Scientist: The target is a carrier domain-containing protein from Micromonospora: MTGLPEPTGLHEPVAAILRDEVLAAVLPGLDVQPTANLFESGADSLALIRLVNRANRVFEVEVDAAAFFQQPTSDVLTRLVVDQLQGGTGPGAAQ

The starting nanobody is: QVQLVESGGGMVQPGGSLRLSCAASGFTFKRSLMSWVRRAPGKGPEWVSTIIVSSGITSYADSVKGRFTISRDNAKNTLYLQMNSLKPEDTALYYCTALAYRIVGGTKISFDYWGQGTQVTVSS

Predicted structure:
């Protein structure tokens, strides 16, 4: 039983926007599972950089490209964006 | 001082339409990511739709895609949800939410705000 509204879950909206506005723009026609390694699915290093840059522009965040490159899946990009959006919440947002 | 006030809910028959509004004040509307979230009886919150207010980029849950349209009017600081082809499973309390941010000393600070909700009931 919940008596109060719960905090907004950002994963679903961020994943949907990343799929439709970031992945589709940089890698048109690529239809992969969220856990699929994008490099192994046909993206090259430039495409991965473009994904991070576009995600940062769309969400106005600063995802660490190095963290993304270690496991370049759309799930990881989603989590990194969500962390950036939520990590700016409250005082001293930098940690 | 932040206010999100939803309106436009009501009772409709299956197949009907409703338009929800959310009047926003007390934060910079263009520096926000706004969403509709719904809570059906006995269930937890379910994300419905989101708009990045500055750019107008939108997204939808699969369950409403093609039937619902999120939009906003920047001049009126108002968020909308047009709901068409309504089904009984759309019955819920619909909340307007905002993830609003400011940049303070080079750091982005974000806050979640929630309205009180507006009831949508779809029944024959």
């Amino acid at each position: 039983m919940t008596g109060l509204p719960e905090p907004t879950g950002l994963h679903e909206p961020v994943a949907a926007i990343l799929r439709d506005e970031v992945l589709a723009a940089v890698l048109p026609g690529l239809d992969v599972q969220p856990t699929a390694n994008l490099f192994e699915s046909g993206a090259d290093s430039l495409a991965l950089i473009r994904l991070v840059n576009r995600a940062n522009r769309v969400f106005e965040v600063e995802v660490d490209a190095a963290a993304f490159f270690q496991q370049p899946t759309s799930d990881v990009l989603t989590r990194l964006v969500v962390d950036q959006l939520q990590g700016g919440t409250g005082p001293g947002a930098a940690q | 001082q932040v206010q999100l006030v939803e309106s436009g809910g009501g009772m409709v028959q299956p197949g009907g339409s409703l338009r929800l509004s959310c009047a926003a004040s007390g934060f910079t509307f263009k520096r926000s990511l706004m969403s509709w979230v719904r809570r059906a009886p006995g269930k937890g919150p379910e994300w419905v739709s989101t708009i990045i207010v500055s750019s107008g980029i939108t997204s939808y849950a699969d369950s409403v895609k093609g039937r619902f349209t999120i939009s906003r009017d920047n001049a009126k600081n108002t968020l909308y949800l047009q709901m068409n082809s309504l089904k009984p499973e759309d019955t819920a309390l619909y909340y307007c939410t905002a993830l609003a941010y400011r940049i303070v000393g080079g750091t982005k600070i974000s806050f979640d705000y929630w309205g009180q909700g507006t009831q949508v009931t779809v029944s024959s």

Colleague: All structures and binding changes here are computational predictions, unconfirmed by measurement.

Scientist: Numbering each chain sequentially, does the binder's CDR3 swap p.Asp112Gln lose or gain affinity?

Colleague: It gains predicted affinity and becomes the running best. Asp112 grazes target Pro7 and Thr8, while Gln112 grazes only Thr8, and binder Trp114 loses contact with target Glu6. These contacts don't explain the gain, though shedding a negative charge may suit this acidic target.

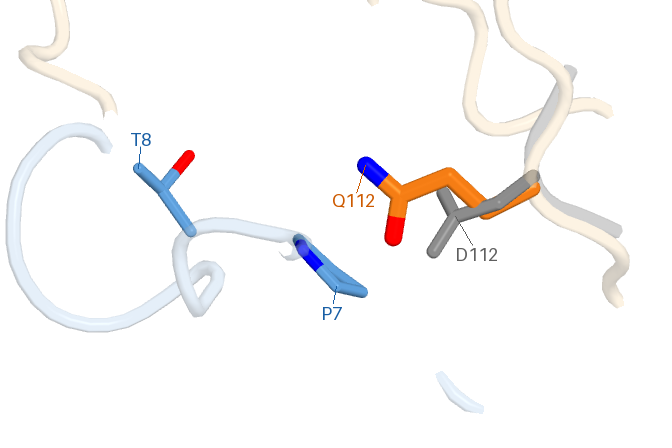
The p.Asp112Gln swap near target Pro7 and Thr8, with the old side chain gray, the new one orange and target residues blue. Dashes in these pictures mark polar contacts in a single prediction; the text follows the consensus of the predictions, so the two can differ.

Scientist: Would p.Ser32Phe in CDR1, with p.Leu99Met and p.Ser110Tyr in CDR3, improve on the running best?

Colleague: Yes, a predicted improvement, and all three carry forward. Ser32 has no steady contact, whereas Phe32 lies against target Phe59, Glu60 and Leu85. Met99 keeps leucine's contacts with target Leu10 and Leu85. Tyr110 trades serine's hydrogen bond to the target backbone at Leu85 for one at Glu60, and rests on Val61, Gln84 and Leu85.

The binder shifts, its Lys30 gaining a salt bridge to target Glu60 as its Ser54 loses a hydrogen bond there. The new rings plausibly bury more hydrophobic surface, but no swap can take sole credit.

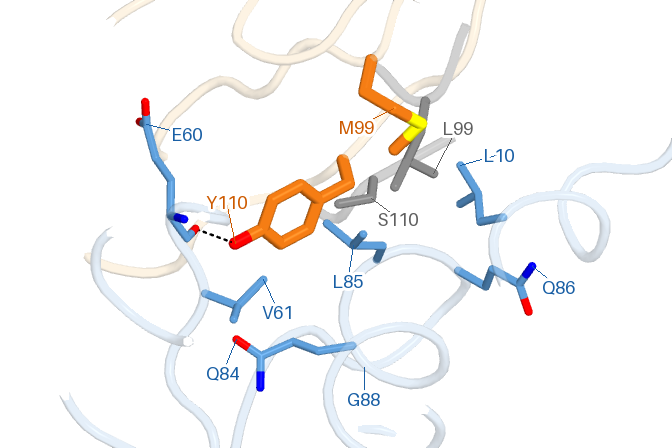
The p.Ser110Tyr and p.Leu99Met swaps with target Leu10, Glu60, Val61, Gln84 and Leu85.

Scientist: Would p.Ser54Gly in CDR2, with p.Tyr110Leu and p.Gln112Phe, tighten or loosen the grip?

Colleague: Loosen it greatly, by prediction. In the running best, Ser54 only brushes target Glu60, and Gln112 target Pro7 and Leu10, while Tyr110 is closely engaged. The variant has no reliable bound arrangement, so blaming the lost tyrosine is an inference.

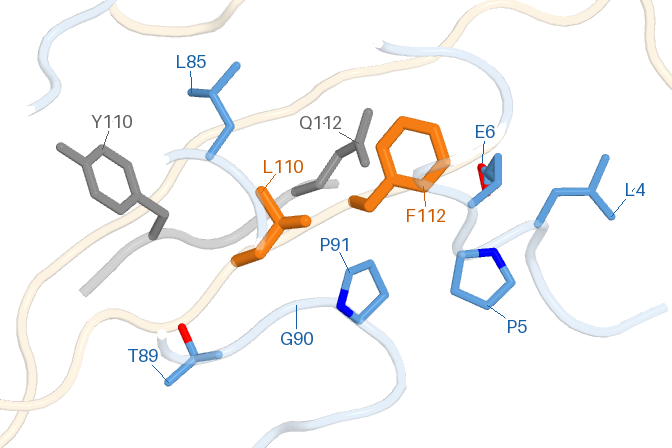
The p.Tyr110Leu and p.Gln112Phe swaps with target Pro5, Glu6, Leu85 and Thr89.

Scientist: Give me a call on p.Leu33Val in CDR1, p.Ser59Leu in CDR2 and p.Gln112Val: keep, cut or indifferent?

Colleague: Cut; predicted binding worsens sharply. Beforehand, binder Leu33 meets target Phe59, and binder Ser59 meets target Ile17. Afterwards, the binder can't be placed with confidence. Shortening one side chain and enlarging the other may spoil the fit, but the three swaps can't be separated.

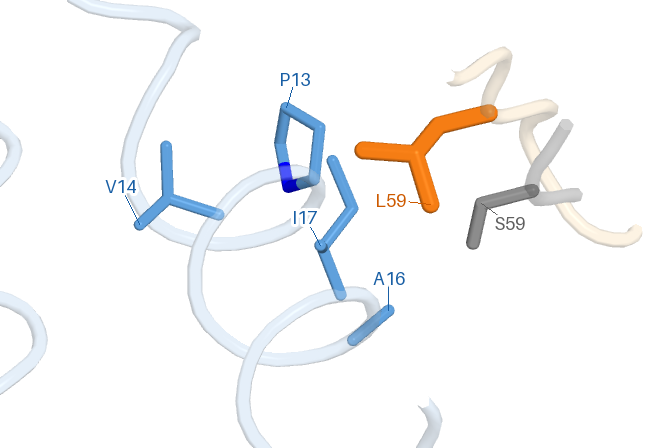
The p.Ser59Leu swap with target Pro13, Val14, Ala16 and Ile17.

Scientist: Does p.Thr50His, in CDR2, lose or gain affinity?

Colleague: It loses a great deal of predicted affinity. Thr50 nestles against Pro13 and Ile17 on a target helix, and histidine leaves no dependable pose. Its larger, polar ring probably doesn't fit that space.

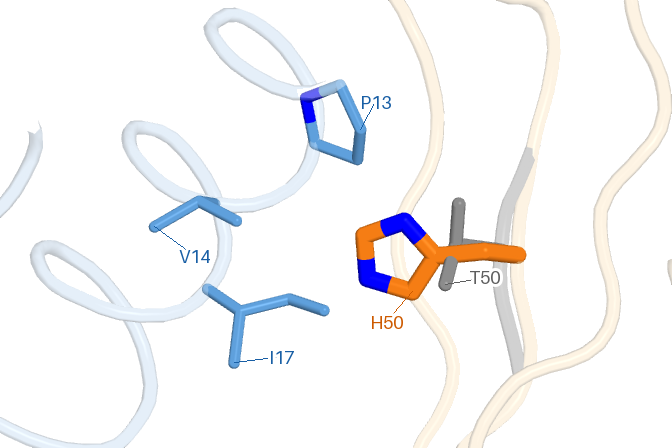
The p.Thr50His variant laid onto the earlier pose, with target Pro13, Val14 and Ile17.

Scientist: Would p.Phe32Ser, with p.Thr107Arg and p.Tyr110Ala in CDR3, improve our binder?

Colleague: No, a large predicted setback. Ser32 gives up the phenylalanine's contacts, Arg107 loses threonine's contact with target Thr89, and Ala110 reaches only target Gln86. The binder moves, and its Lys30 and Tyr101 lose their salt bridge and hydrogen bond to target Glu60. Removing both rings likely leaves this patch poorly covered.

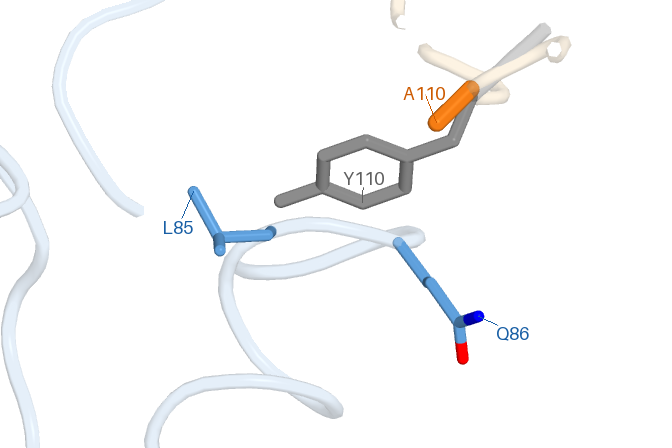
The p.Tyr110Ala swap near target Leu85 and Gln86, with the old binder laid onto the new pose.

Scientist: Would p.Phe32Val, with p.Lys108Thr and p.Tyr110Phe in CDR3, tighten or loosen the hold?

Colleague: The modelled hold is far looser, with no trustworthy pose. In the running best, Lys108 and Tyr110 both hydrogen-bond to the backbone of target Glu60. Threonine is much shorter than lysine, phenylalanine lacks tyrosine's hydroxyl, and valine covers less than Phe32, so any of them could contribute.

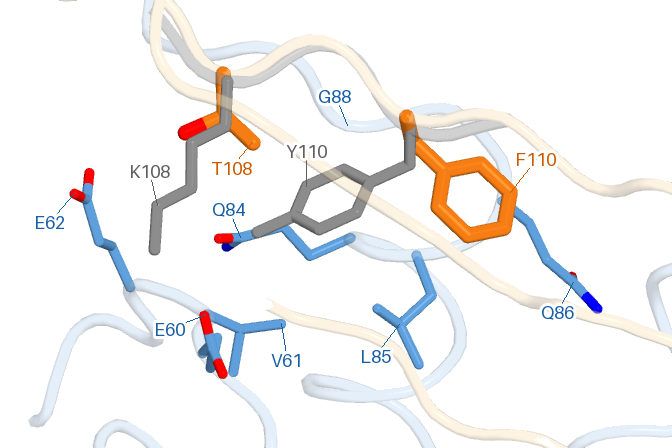
The p.Lys108Thr and p.Tyr110Phe swaps laid onto the earlier pose, with target Glu60, Val61, Gln84 and Leu85.

Scientist: Keep, cut or indifferent on p.Lys30Arg in CDR1, with p.Met99Leu, p.Thr107Lys and p.Tyr110Phe?

Colleague: Cut; computed binding worsens. Arg30 loses the salt bridge to target Glu60, although binder Lys108 gains one, and Lys107 lets go of target Thr89. Leu99 keeps methionine's partners. Phe110 retains only target Leu85 and loses the backbone hydrogen bond, which may be part of the cost.

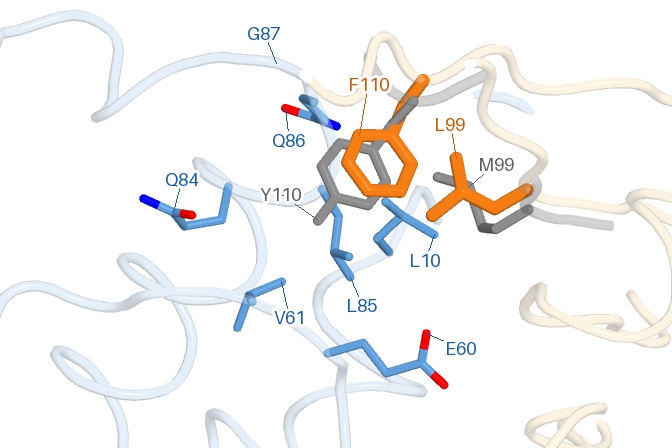
The p.Tyr110Phe and p.Met99Leu swaps with target Leu10, Glu60 and Leu85.

Scientist: Does p.Tyr110Ala alone lose or gain affinity relative to the running best?

Colleague: It loses heavily in the prediction. Tyrosine's hydrogen bond and packing give way to contact with target Gln86. The pose changes, separating binder Lys30 and Phe32 from target Glu60, and binder Leu33 from target Phe59. Tyr110 thus seems to help hold CDR1 against the target too.

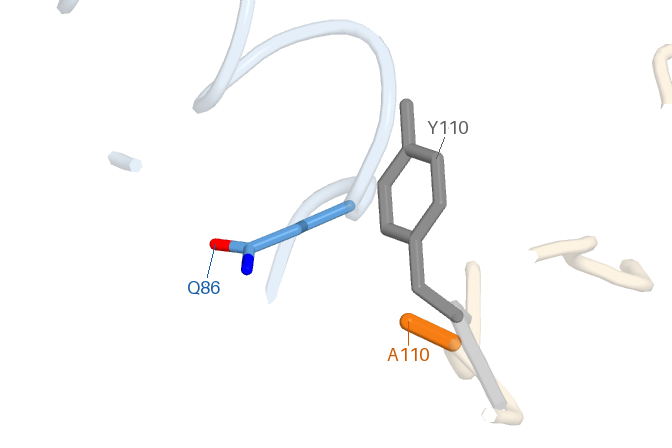
The p.Tyr110Ala swap near target Gln86, with the old binder laid onto the new pose.

Scientist: Would p.Tyr110Leu alone be an improvement?

Colleague: No, a major predicted setback, with no convincing placement on the target. Leucine is hydrophobic but has neither the flat ring nor the hydroxyl, so greasy bulk alone appears insufficient here.

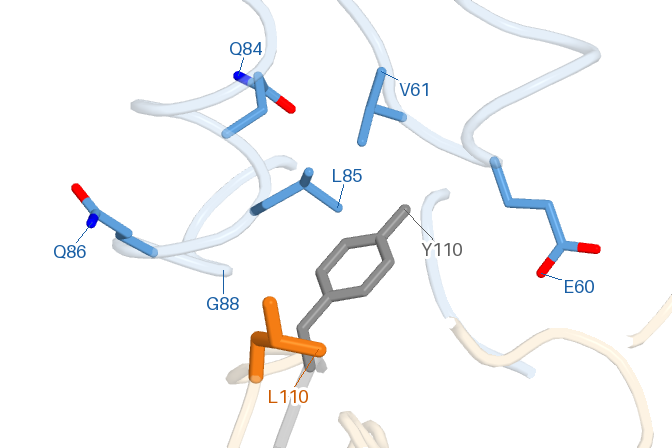
The p.Tyr110Leu swap with target Glu60, Val61, Gln84 and Leu85.

Scientist: Would p.Lys30Thr and p.Leu33Phe in CDR1, with p.Tyr101Leu and p.Tyr110Phe in CDR3, tighten or loosen the grip?

Colleague: They are expected to loosen it severely. Binder positions 30, 101 and 110 all lose their polar links to target Glu60. In a shifted pose, Phe33 adds target Leu10 and Leu85, Leu101 merely skims Leu85, and Phe110 moves to target Leu10 and Gln86. The new hydrophobic contacts apparently can't repay what is lost around Glu60.

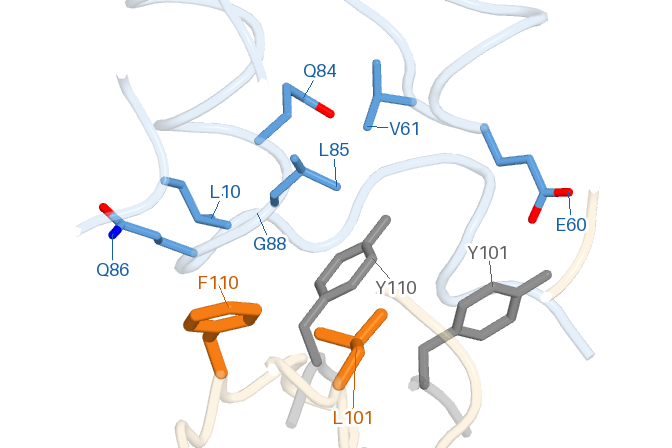
The p.Tyr110Phe and p.Tyr101Leu swaps with target Leu10, Glu60, Leu85 and Gln86.

Scientist: What's your call on p.Lys108Trp, p.Tyr110Val and p.Gln112Phe, all in CDR3?

Colleague: Cut; predicted binding is far weaker, and the new contacts are too uncertain to describe. The swaps remove both side chains that bond to the backbone of target Glu60, a plausible cause, though the added rings might also crowd the loop.

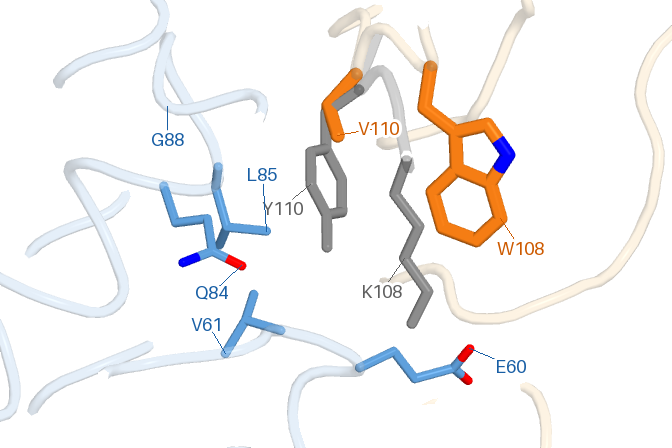
The p.Lys108Trp and p.Tyr110Val swaps laid onto the earlier pose, with target Glu60, Val61, Gln84 and Leu85.

Scientist: Does a variant with p.Phe29Glu, p.Lys30Arg and p.Leu33Met in CDR1, plus p.Tyr101Phe, lose or gain affinity?

Colleague: It gains predicted affinity and becomes the running best, with all four swaps. Position 29 has no steady contact either way, and Met33 meets target Phe59 as leucine does. Around target Glu60, Arg30 makes only a glancing contact in place of a salt bridge, and Phe101 keeps the packing without the hydrogen bond. Binder Lys108 gains a salt bridge there, which may compensate, but the contacts don't clearly explain the gain.

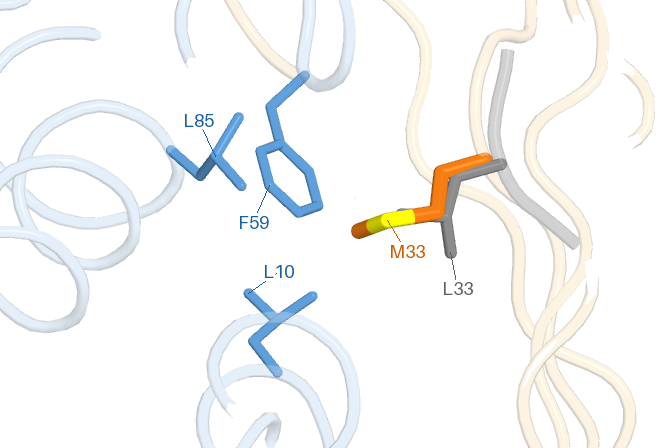
The p.Leu33Met swap with target Leu10, Phe59 and Leu85.

Scientist: Would p.Met99Leu, p.Phe101Tyr and p.Tyr110Phe improve on that?

Colleague: No, a predicted setback. Leu99 keeps the same partners, while Tyr101 and binder Ser54 gain hydrogen bonds to target Glu60. Phe110 stays on target Gln84 and Leu85 but loses both packing and the backbone bond at Glu60. That suggests Tyr110's hydroxyl matters, though the swap isn't isolated.

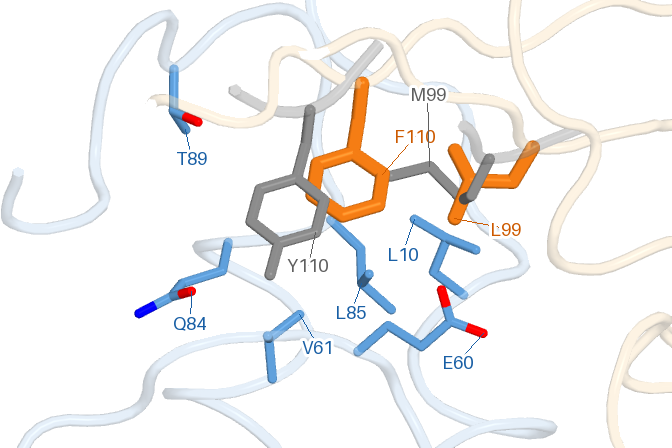
The p.Tyr110Phe and p.Met99Leu swaps with target Leu10, Glu60, Gln84 and Leu85.

Scientist: Would p.Thr50Ala, p.Ser54Trp and p.Ile57Leu in CDR2, with p.Tyr110Phe, tighten or loosen binding?

Colleague: Loosen it greatly, as modelled. Ala50 and Leu57 both lose target Ile17. Trp54 gains packing against target Phe59 and Glu60 and a hydrogen bond to the latter, but the binder repositions: Phe110 slides to target Leu10 and Gln86, and binder Phe32 leaves its patch. Tryptophan may be competing with Phe32 for the same surface.

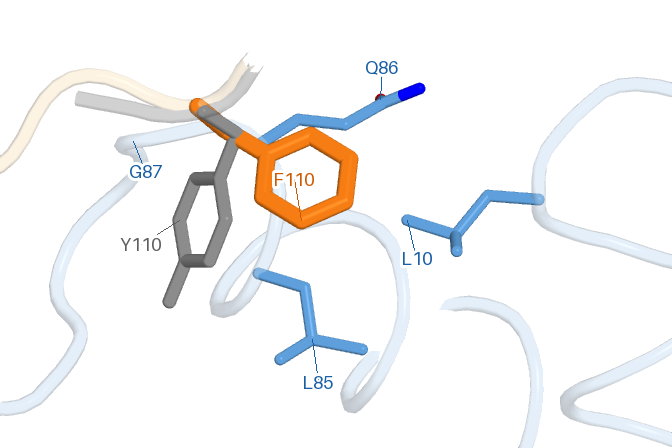
The p.Tyr110Phe swap near target Leu10, Leu85 and Gln86, with the old binder laid onto the new pose.

Scientist: Keep, cut or indifferent on p.Phe32Met, p.Ile57Glu, p.Ser59Ala and p.Phe101Ser?

Colleague: Cut; expected binding falls steeply. Met32 retains only target Glu60, Ser101 has no lasting contact, and Ala59 moves from target Ile17 to Ala16. Glu57 loses target Ile17 and Val58 and puts a negative charge beside target Glu21. Binder Lys108 also loses its salt bridge. Repulsion and thinner packing probably both contribute.

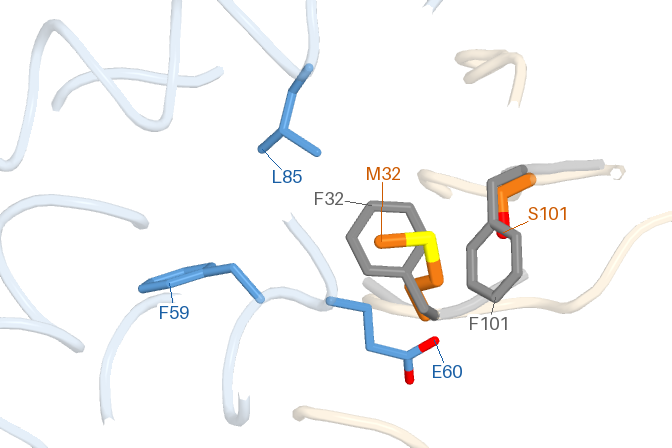
The p.Phe32Met and p.Phe101Ser swaps with target Phe59, Glu60 and Leu85.

Scientist: Which design is best overall?

Colleague: The one carrying p.Phe29Glu, p.Lys30Arg, p.Ser32Phe, p.Leu33Met, p.Leu99Met, p.Tyr101Phe, p.Ser110Tyr and p.Asp112Gln. It is predicted to bind far better than the start, with a confidently modelled interface: QVQLVESGGGMVQPGGSLRLSCAASGFTERRFMMSWVRRAPGKGPEWVSTIIVSSGITSYADSVKGRFTISRDNAKNTLYLQMNSLKPEDTALYYCTAMAFRIVGGTKIYFQYWGQGTQVTVSS

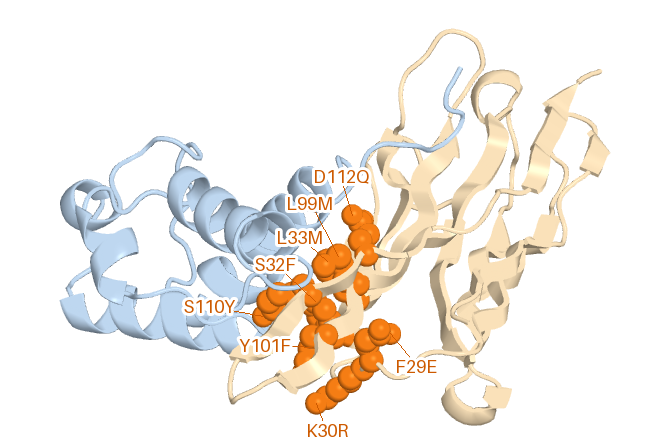
The whole final complex, with the target pale blue, the binder pale orange and side chains that differ from the start as orange spheres.

Scientist: What does this target want from a binder?

Colleague: The predictions favor covering target Phe59, Glu60 and Leu85 with aromatic and other hydrophobic side chains while bonding to Glu60's backbone. Binder Tyr110 has the clearest support, offering both ring and hydroxyl. Around it, the favored design has rings at 32 and 101, methionines at 33 and 99, and Lys108 pairing with target Glu60, though that evidence comes from combined swaps.

Along the target helix bearing Pro13 and Ile17, they favor compact Thr50 and hydrophobic Ile57 on the binder, alongside its Ser59 and untested Trp47 and Ile52. Near target Pro7, neutral Gln112 is preferred to aspartate.

They argue against replacing binder Tyr110, putting histidine at 50 and, less certainly, shrinking Phe32 or placing an acid beside target Glu21. Added contacts are not expected to help when they come at the cost of those made by binder Phe32 and Tyr110.